The site on this DUF4142 domain-containing protein from Thauera posed a mixed chemical problem. Its helices present leucines interspersed with arginines and glutamines, so a binder had to cover greasy patches while accommodating the polar groups between them.

Target sequence: MAPHLTLASLLLVFAAGMTAQVHAADQQASTLSREACALVRHDIDAVSARIREAMAEHAKVPMRAADYETLAAALDSHFEALHTNRPTAGTQRVQASVLLSDMRDSVALMRRAARLDARQLAVLRIEQDHRLYELLLKTLDCAETPPTPNTADTAISR

Starting nanobody (VHH): QVQLVESGGGLVQPGGSLRLSCAASGFTLSSYSMSWVRQAPGEGFEWVSSIWKLGLTVDGDSAKGRFTTSRDDAKNTLYLQMSNLQPEDTGVYYCATFLRSPSGDPYDSWGQGTQVTVSS

A model of the two together, with the target as the first chain:
Amino acid sequence: MAPHLTLASLLLVFAAGMTAQVHAADQQASTLSREACALVRHDIDAVSARIREAMAEHAKVPMRAADYETLAAALDSHFEALHTNRPTAGTQRVQASVLLSDMRDSVALMRRAARLDARQLAVLRIEQDHRLYELLLKTLDCAETPPTPNTADTAISR
Amino acid sequence: QVQLVESGGGLVQPGGSLRLSCAASGFTLSSYSMSWVRQAPGEGFEWVSSIWKLGLTVDGDSAKGRFTTSRDDAKNTLYLQMSNLQPEDTGVYYCATFLRSPSGDPYDSWGQGTQVTVSS
Repeated sequence: MAPHLTLASLLLVFAAGMTAQVHAADQQASTLSREACALVRHDIDAVSARIREAMAEHAKVPMRAADYETLAAALDSHFEALHTNRPTAGTQRVQASVLLSDMRDSVALMRRAARLDARQLAVLRIEQDHRLYELLLKTLDCAETPPTPNTADTAISR
Repeated sequence: QVQLVESGGGLVQPGGSLRLSCAASGFTLSSYSMSWVRQAPGEGFEWVSSIWKLGLTVDGDSAKGRFTTSRDDAKNTLYLQMSNLQPEDTGVYYCATFLRSPSGDPYDSWGQGTQVTVSS
């Protein structure tokens, strides 16, 4: 059994309820407003559409460097929107931050990697991360107004 | 130092099954996302599936419903269980990781690959 759960009860005695609240916030599901969730869904769907469109256009003719750069530019705007509407607290916060950072790094490789196969692999990495982000979206609370007891952000970043 | 070694490929008839293995050394496999990627002759790479560091798996369209990715942390080994194989699954299967690297490659650790051939 995790000792922090047992110590959370004792921490009320130490006036360290802040510590218990911080641990509870780390274990609570992330919450976004209904509007933010709709914006996230929109950009998730747009990323999927852009990648599928590019793959379909190049099913028989491989993408060239300029094609990767065009796709990268389109994806950049969607990743910026996703970053703006990312969860900033709760259990999904770290996962969302890691996935968005990785997708942005992959967009940079799409634009600048010397080898075309490295650019192609960057798209594959975005596909993987995007699918994980879709699953993450399903676990977010899209509530009207989230309760506010879980406010501390003690992120453990990679 | 870092090494990934795929095995378990071979010749199989359509509808058949194979289990691929990817033995990792030089890093702890469960600390990173791991992926299966394949390449058919004369074609580009195709993402097959990945396992996230907490065990969550995600599948590409080609793997959906037929392939299962799993991990044995004690053996530091990744697996791909493939079933109902079809000729279009023929190719070289690689395991790869997302170790950050100054080389600029999105997958900076690769195995040598294992050949899967599906033909009647």

Residues are numbered sequentially along each chain, without an antibody numbering scheme. All structures and binding effects here were computed, and none was measured. Each mutant carried one substitution in the template, meaning the best design up to that point.

## Mutant 1: S33T

Binder S33, in CDR1, only grazed target Q128. With threonine there, predicted affinity was higher, and this mutant became the template. T33 still just brushed Q128, while binder L56 lost its packing against target L132. The contacts did not explain the gain.

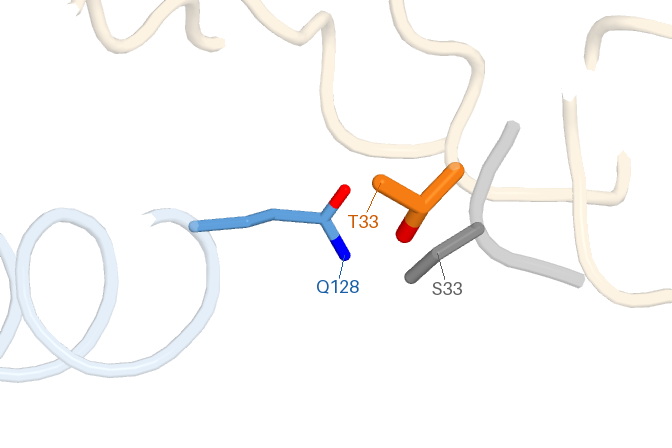
S33T beside target Q128, with the old side chain in gray, the new one in orange and target residues in blue. Here and below, any dashes link polar atoms that lie close in one sampled model; the text goes by what most predictions agree on, which may be fewer bonds.

## Mutant 2: S50D

In CDR2, binder S50 lay against target Q128 and hydrogen-bonded to it. Aspartate sent computed binding sharply down, and no reliable pose emerged. A charged carboxylate was probably costly to bury where a small neutral hydroxyl had fitted.

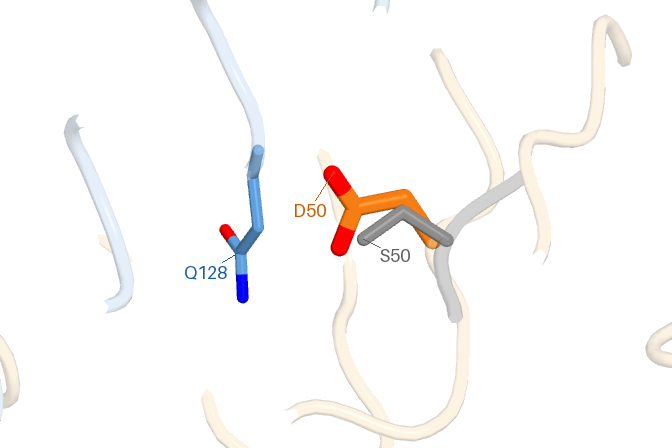
S50D shown with target Q128.

## Mutant 3: S35R

Binder S35, in CDR1, made another hydrogen bond to target Q128. Predicted affinity was far lower with arginine, and the complex could not be modelled with confidence. The long, charged side chain likely had no room in a space suited to serine.

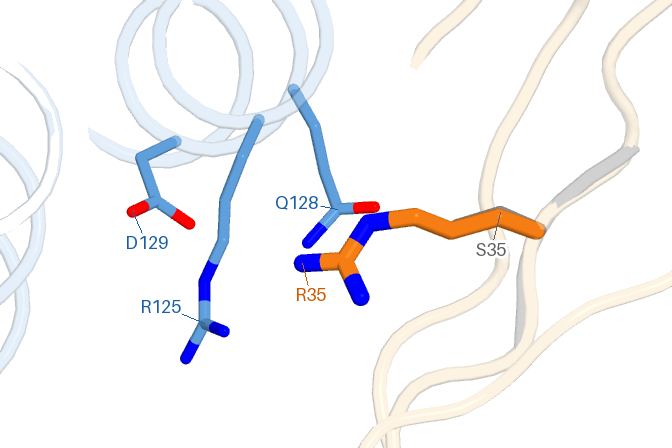
S35R superposed on the template's pose, with target R125, Q128 and D129.

## Mutant 4: P106L

Binder P106, in CDR3, nestled against target L109, L121, A122 and R125, with a backbone hydrogen bond to R125. Computed binding dropped steeply with leucine. The pose shifted and L106 retained only target L109. Despite some new packing elsewhere, two salt bridges disappeared, binder D61 to target R52 and binder D105 to target R115. Proline's compact ring may have both fitted the surface and shaped the loop.

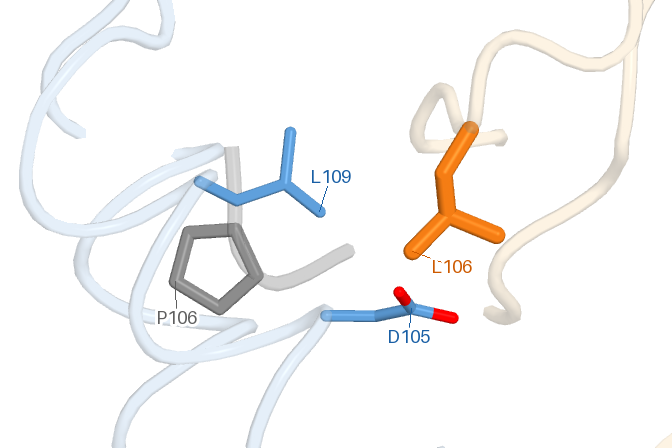
P106L with target D105 and L109, the template overlaid on the mutant's model.

## Mutant 5: P106V

Valine, closer to proline in size, next replaced binder P106 and its contacts around target L121 and R125. Predicted affinity was much lower. The nanobody adopted a different pose, with V106 against target D105 and L109. Together with the leucine result, this suggested that hydrophobicity could not replace proline's geometry.

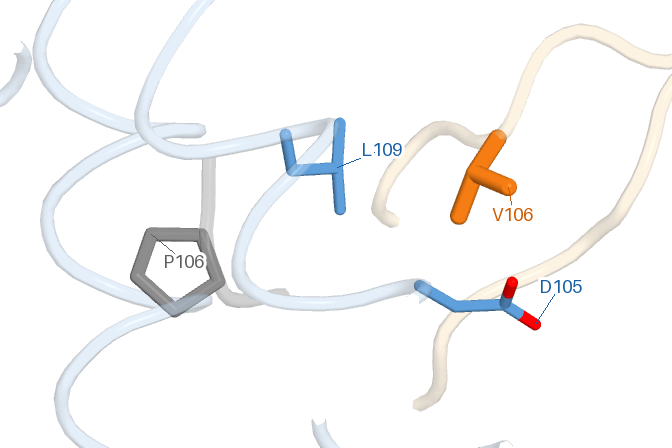
P106V with target D105 and L109, the template overlaid on the mutant's model.

## Mutant 6: S103G

Binder S103, also in CDR3, lightly touched target L109. Computed binding went down with glycine. G103 made no consistent contact, and the salt bridge from binder D105 to target R115 was lost. Glycine's extra backbone freedom may have loosened the loop.

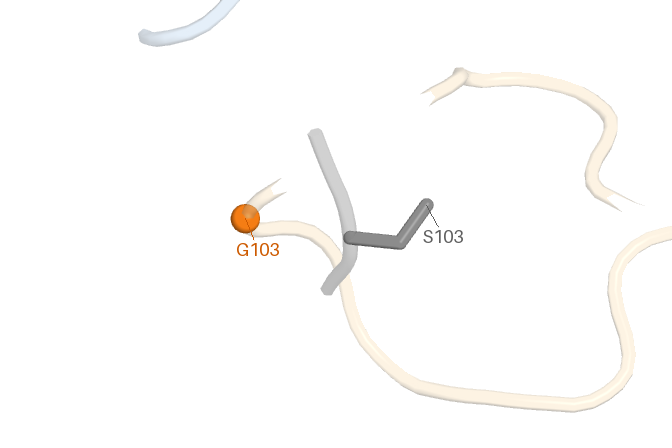
S103G, the template overlaid on the mutant's model, with no target residue near enough to draw.

## Mutant 7: W52L

The indole of binder W52, in CDR2, covered target L99 and L132. Leucine left predicted affinity far lower. L52 reached only L132, the pose moved, and binder Y107 came away from target R125. Spanning both target leucines apparently took a broader side chain.

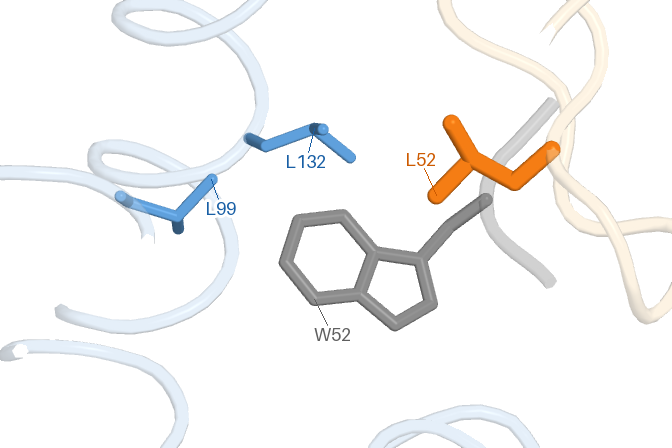
W52L shown with target L99 and L132.

## Mutant 8: D59G

Binder D59, in CDR2, hydrogen-bonded to target R131 through its backbone. Computed binding was essentially unchanged with glycine, and the template kept aspartate. G59 made the same bond, so the side chain seemed to contribute little.

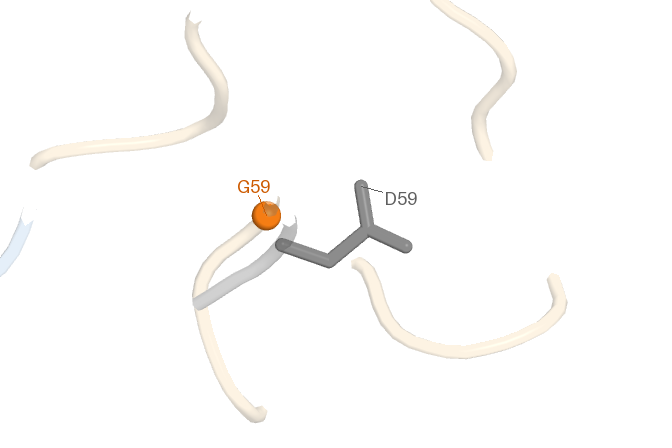
D59G, with no target residue near enough to draw.

## Mutant 9: Y107R

In the template, CDR3 residue Y107 rested on target L121 and R125 and hydrogen-bonded to target Q128. Arginine brought a large fall in computed binding. R107 merely skimmed target L109 in a shifted pose, and new packing elsewhere came with the loss of the salt bridges to target R52 and R115. A positive charge was probably a poor replacement for a ring lying beside R125.

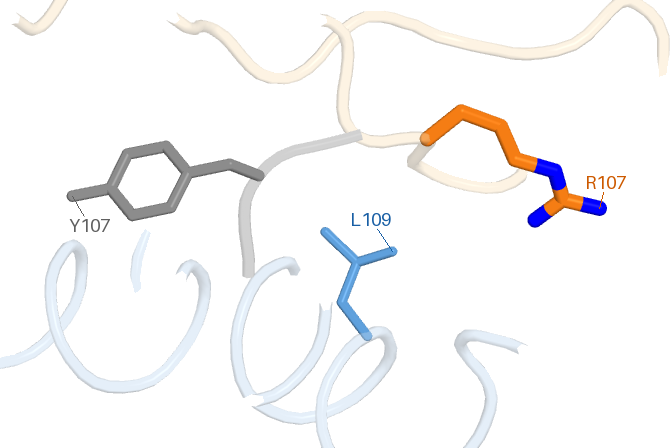
Y107R with target L109, the template overlaid on the mutant's model.

## Mutant 10: D108Y

Binder D108, in CDR3, had no persistent contact with the target. Predicted affinity was much lower with tyrosine. Y108 packed against target L109, L121, A122 and R125 and hydrogen-bonded to the L121 backbone, but the pose shifted. Binder P106 lost target L121, and the salt bridges to target R52 and R115 broke. The new ring appeared to compete for the patch that P106 already occupied.

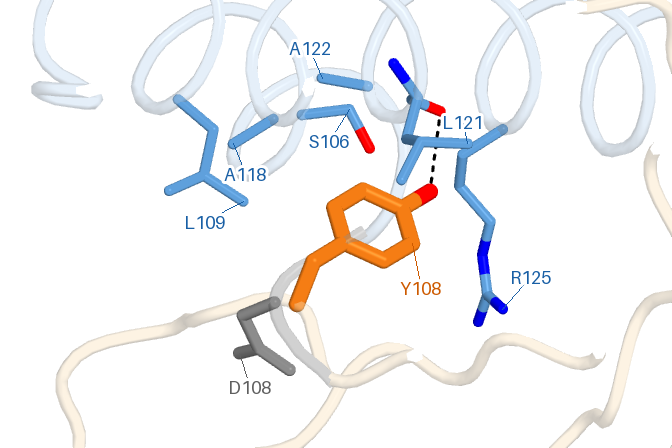
D108Y with target S106, L109, A118, L121, A122 and R125, the template overlaid on the mutant's model.

## Mutant 11: Y107N

Asparagine replaced binder Y107, the partner of target L121, R125 and Q128. Computed binding went far down, leaving no trustworthy pose. Although an amide can form hydrogen bonds, it presumably lacked the ring's reach and packing surface.

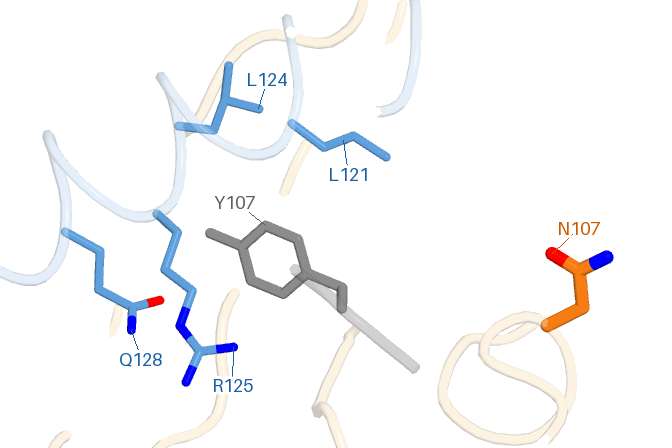
Y107N superposed on the template's pose, with target L121, L124, R125 and Q128.

## Mutant 12: Y107V

This substitution put valine in place of the binder ring that lay on target L121 and R125 and bonded to Q128. Predicted affinity was far lower. V107 hardly touched target L109 in the displaced pose, and binder F45 lost target L121. A small hydrophobic group seemed unable to fill tyrosine's place.

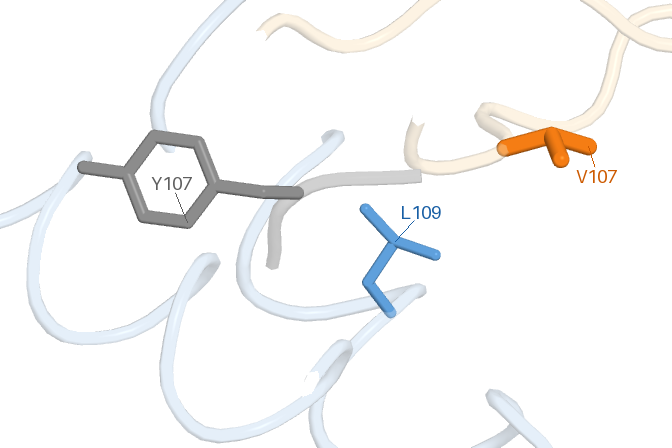
Y107V with target L109, the template overlaid on the mutant's model.

## Mutant 13: V58I

Binder V58, in CDR2, sat against target R131, L132 and L135. Isoleucine added just one carbon, yet computed binding fell steeply. I58 kept all three partners, while binder P106 lost target L109. Crowding was possible, but the contacts did not account for so large an effect.

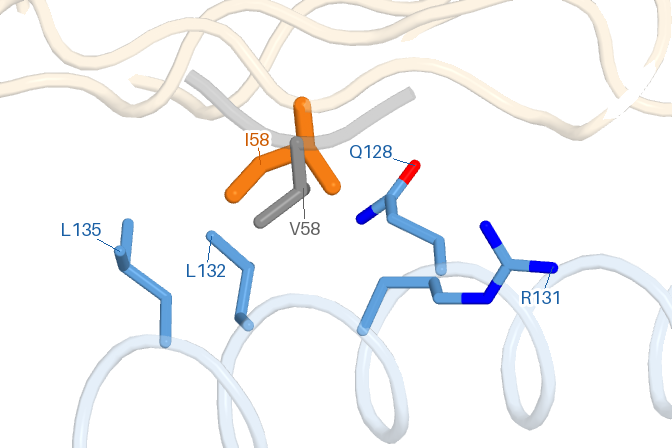
V58I shown with target Q128, R131, L132 and L135.

## Mutant 14: Y107T

Threonine retained a hydroxyl at binder position 107, where tyrosine had engaged target L121, R125 and Q128. The result was much lower predicted affinity. The pose moved, T107 only brushed target L109, and binder F45 lost both its packing on target L121 and its backbone bond to target Q120. As with the other replacements, the missing aromatic ring and its far-reaching hydroxyl were the likely cause.

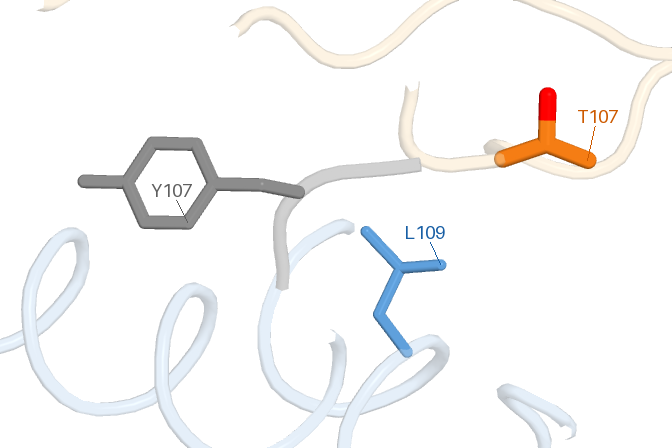
Y107T with target L109, the template overlaid on the mutant's model.

## Mutant 15: T33A

Binder T33 made only glancing contact with target Q128. With alanine, computed binding went down by a large margin. A33 had no stable contact, and binder D61 lost its salt bridge to target R52. Since threonine outperformed both serine and alanine, its branched, hydroxyl-bearing side chain may have supported neighbouring residues, though this remained an inference.

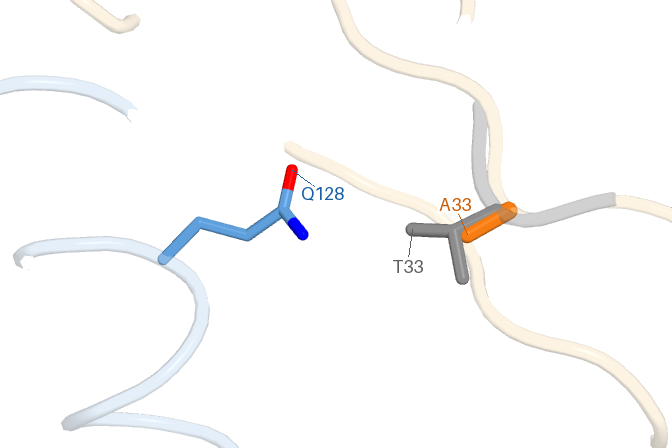
T33A shown with target Q128.

## Mutant 16: D105M

Binder D105, in CDR3, formed a salt bridge with target R115. Methionine gave higher predicted affinity, and the substitution was kept. M105 packed against target A118, giving up the salt bridge, and the backbone bond from binder D59 to target R131 also disappeared. Nonpolar contact was perhaps worth more here than an ion pair competing with water.

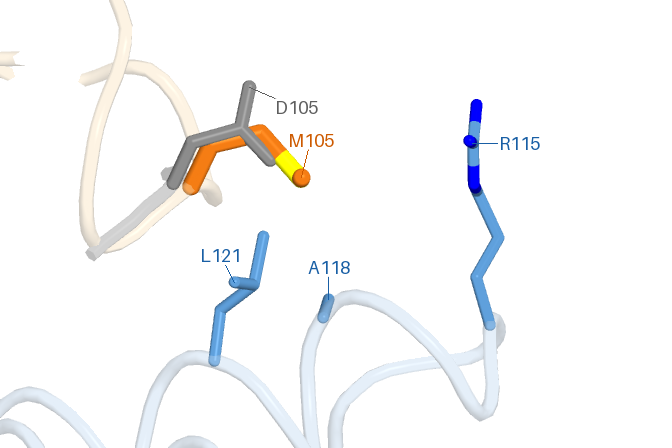
D105M shown with target R115, A118 and L121.

## What the predictions favored

The best design combined S33T and D105M. Its predicted affinity was far higher than the starting nanobody's, and its interface was modelled with confidence.

Final sequence: QVQLVESGGGLVQPGGSLRLSCAASGFTLSSYTMSWVRQAPGEGFEWVSSIWKLGLTVDGDSAKGRFTTSRDDAKNTLYLQMSNLQPEDTGVYYCATFLRSPSGMPYDSWGQGTQVTVSS

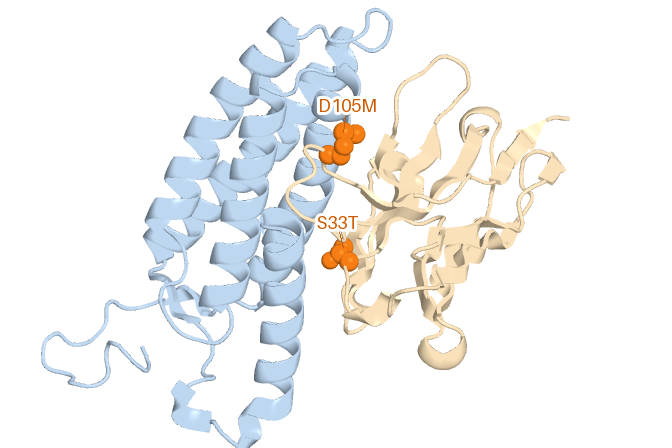
The final complex, with the target in pale blue, the binder in pale orange and side chains that differ from the start as orange spheres.

The predictions favored small, neutral hydrogen-bonding side chains at binder S35 and S50 to meet target Q128, with threonine nearby at 33. In CDR3, they favored proline at 106 and tyrosine at 107 over target L121 and R125, and methionine at 105 against target A118. CDR2 did best with a broad tryptophan at 52 across target L99 and L132, and a compact valine at 58.

The binder's framework also carried contacts, although these went untested. F45 and W110 covered target L121, W47 lay along target L124 to R131, and D61 paired with target R52 and R131.

The changes to avoid were charged residues at binder 35 or 50, replacements for P106 or Y107, a smaller residue at 52, glycine at 103, alanine at 33, and added bulk at 58 or 108. Overall, the models favored preserving the fit around target L121, R125 and Q128 over adding contacts that displaced it.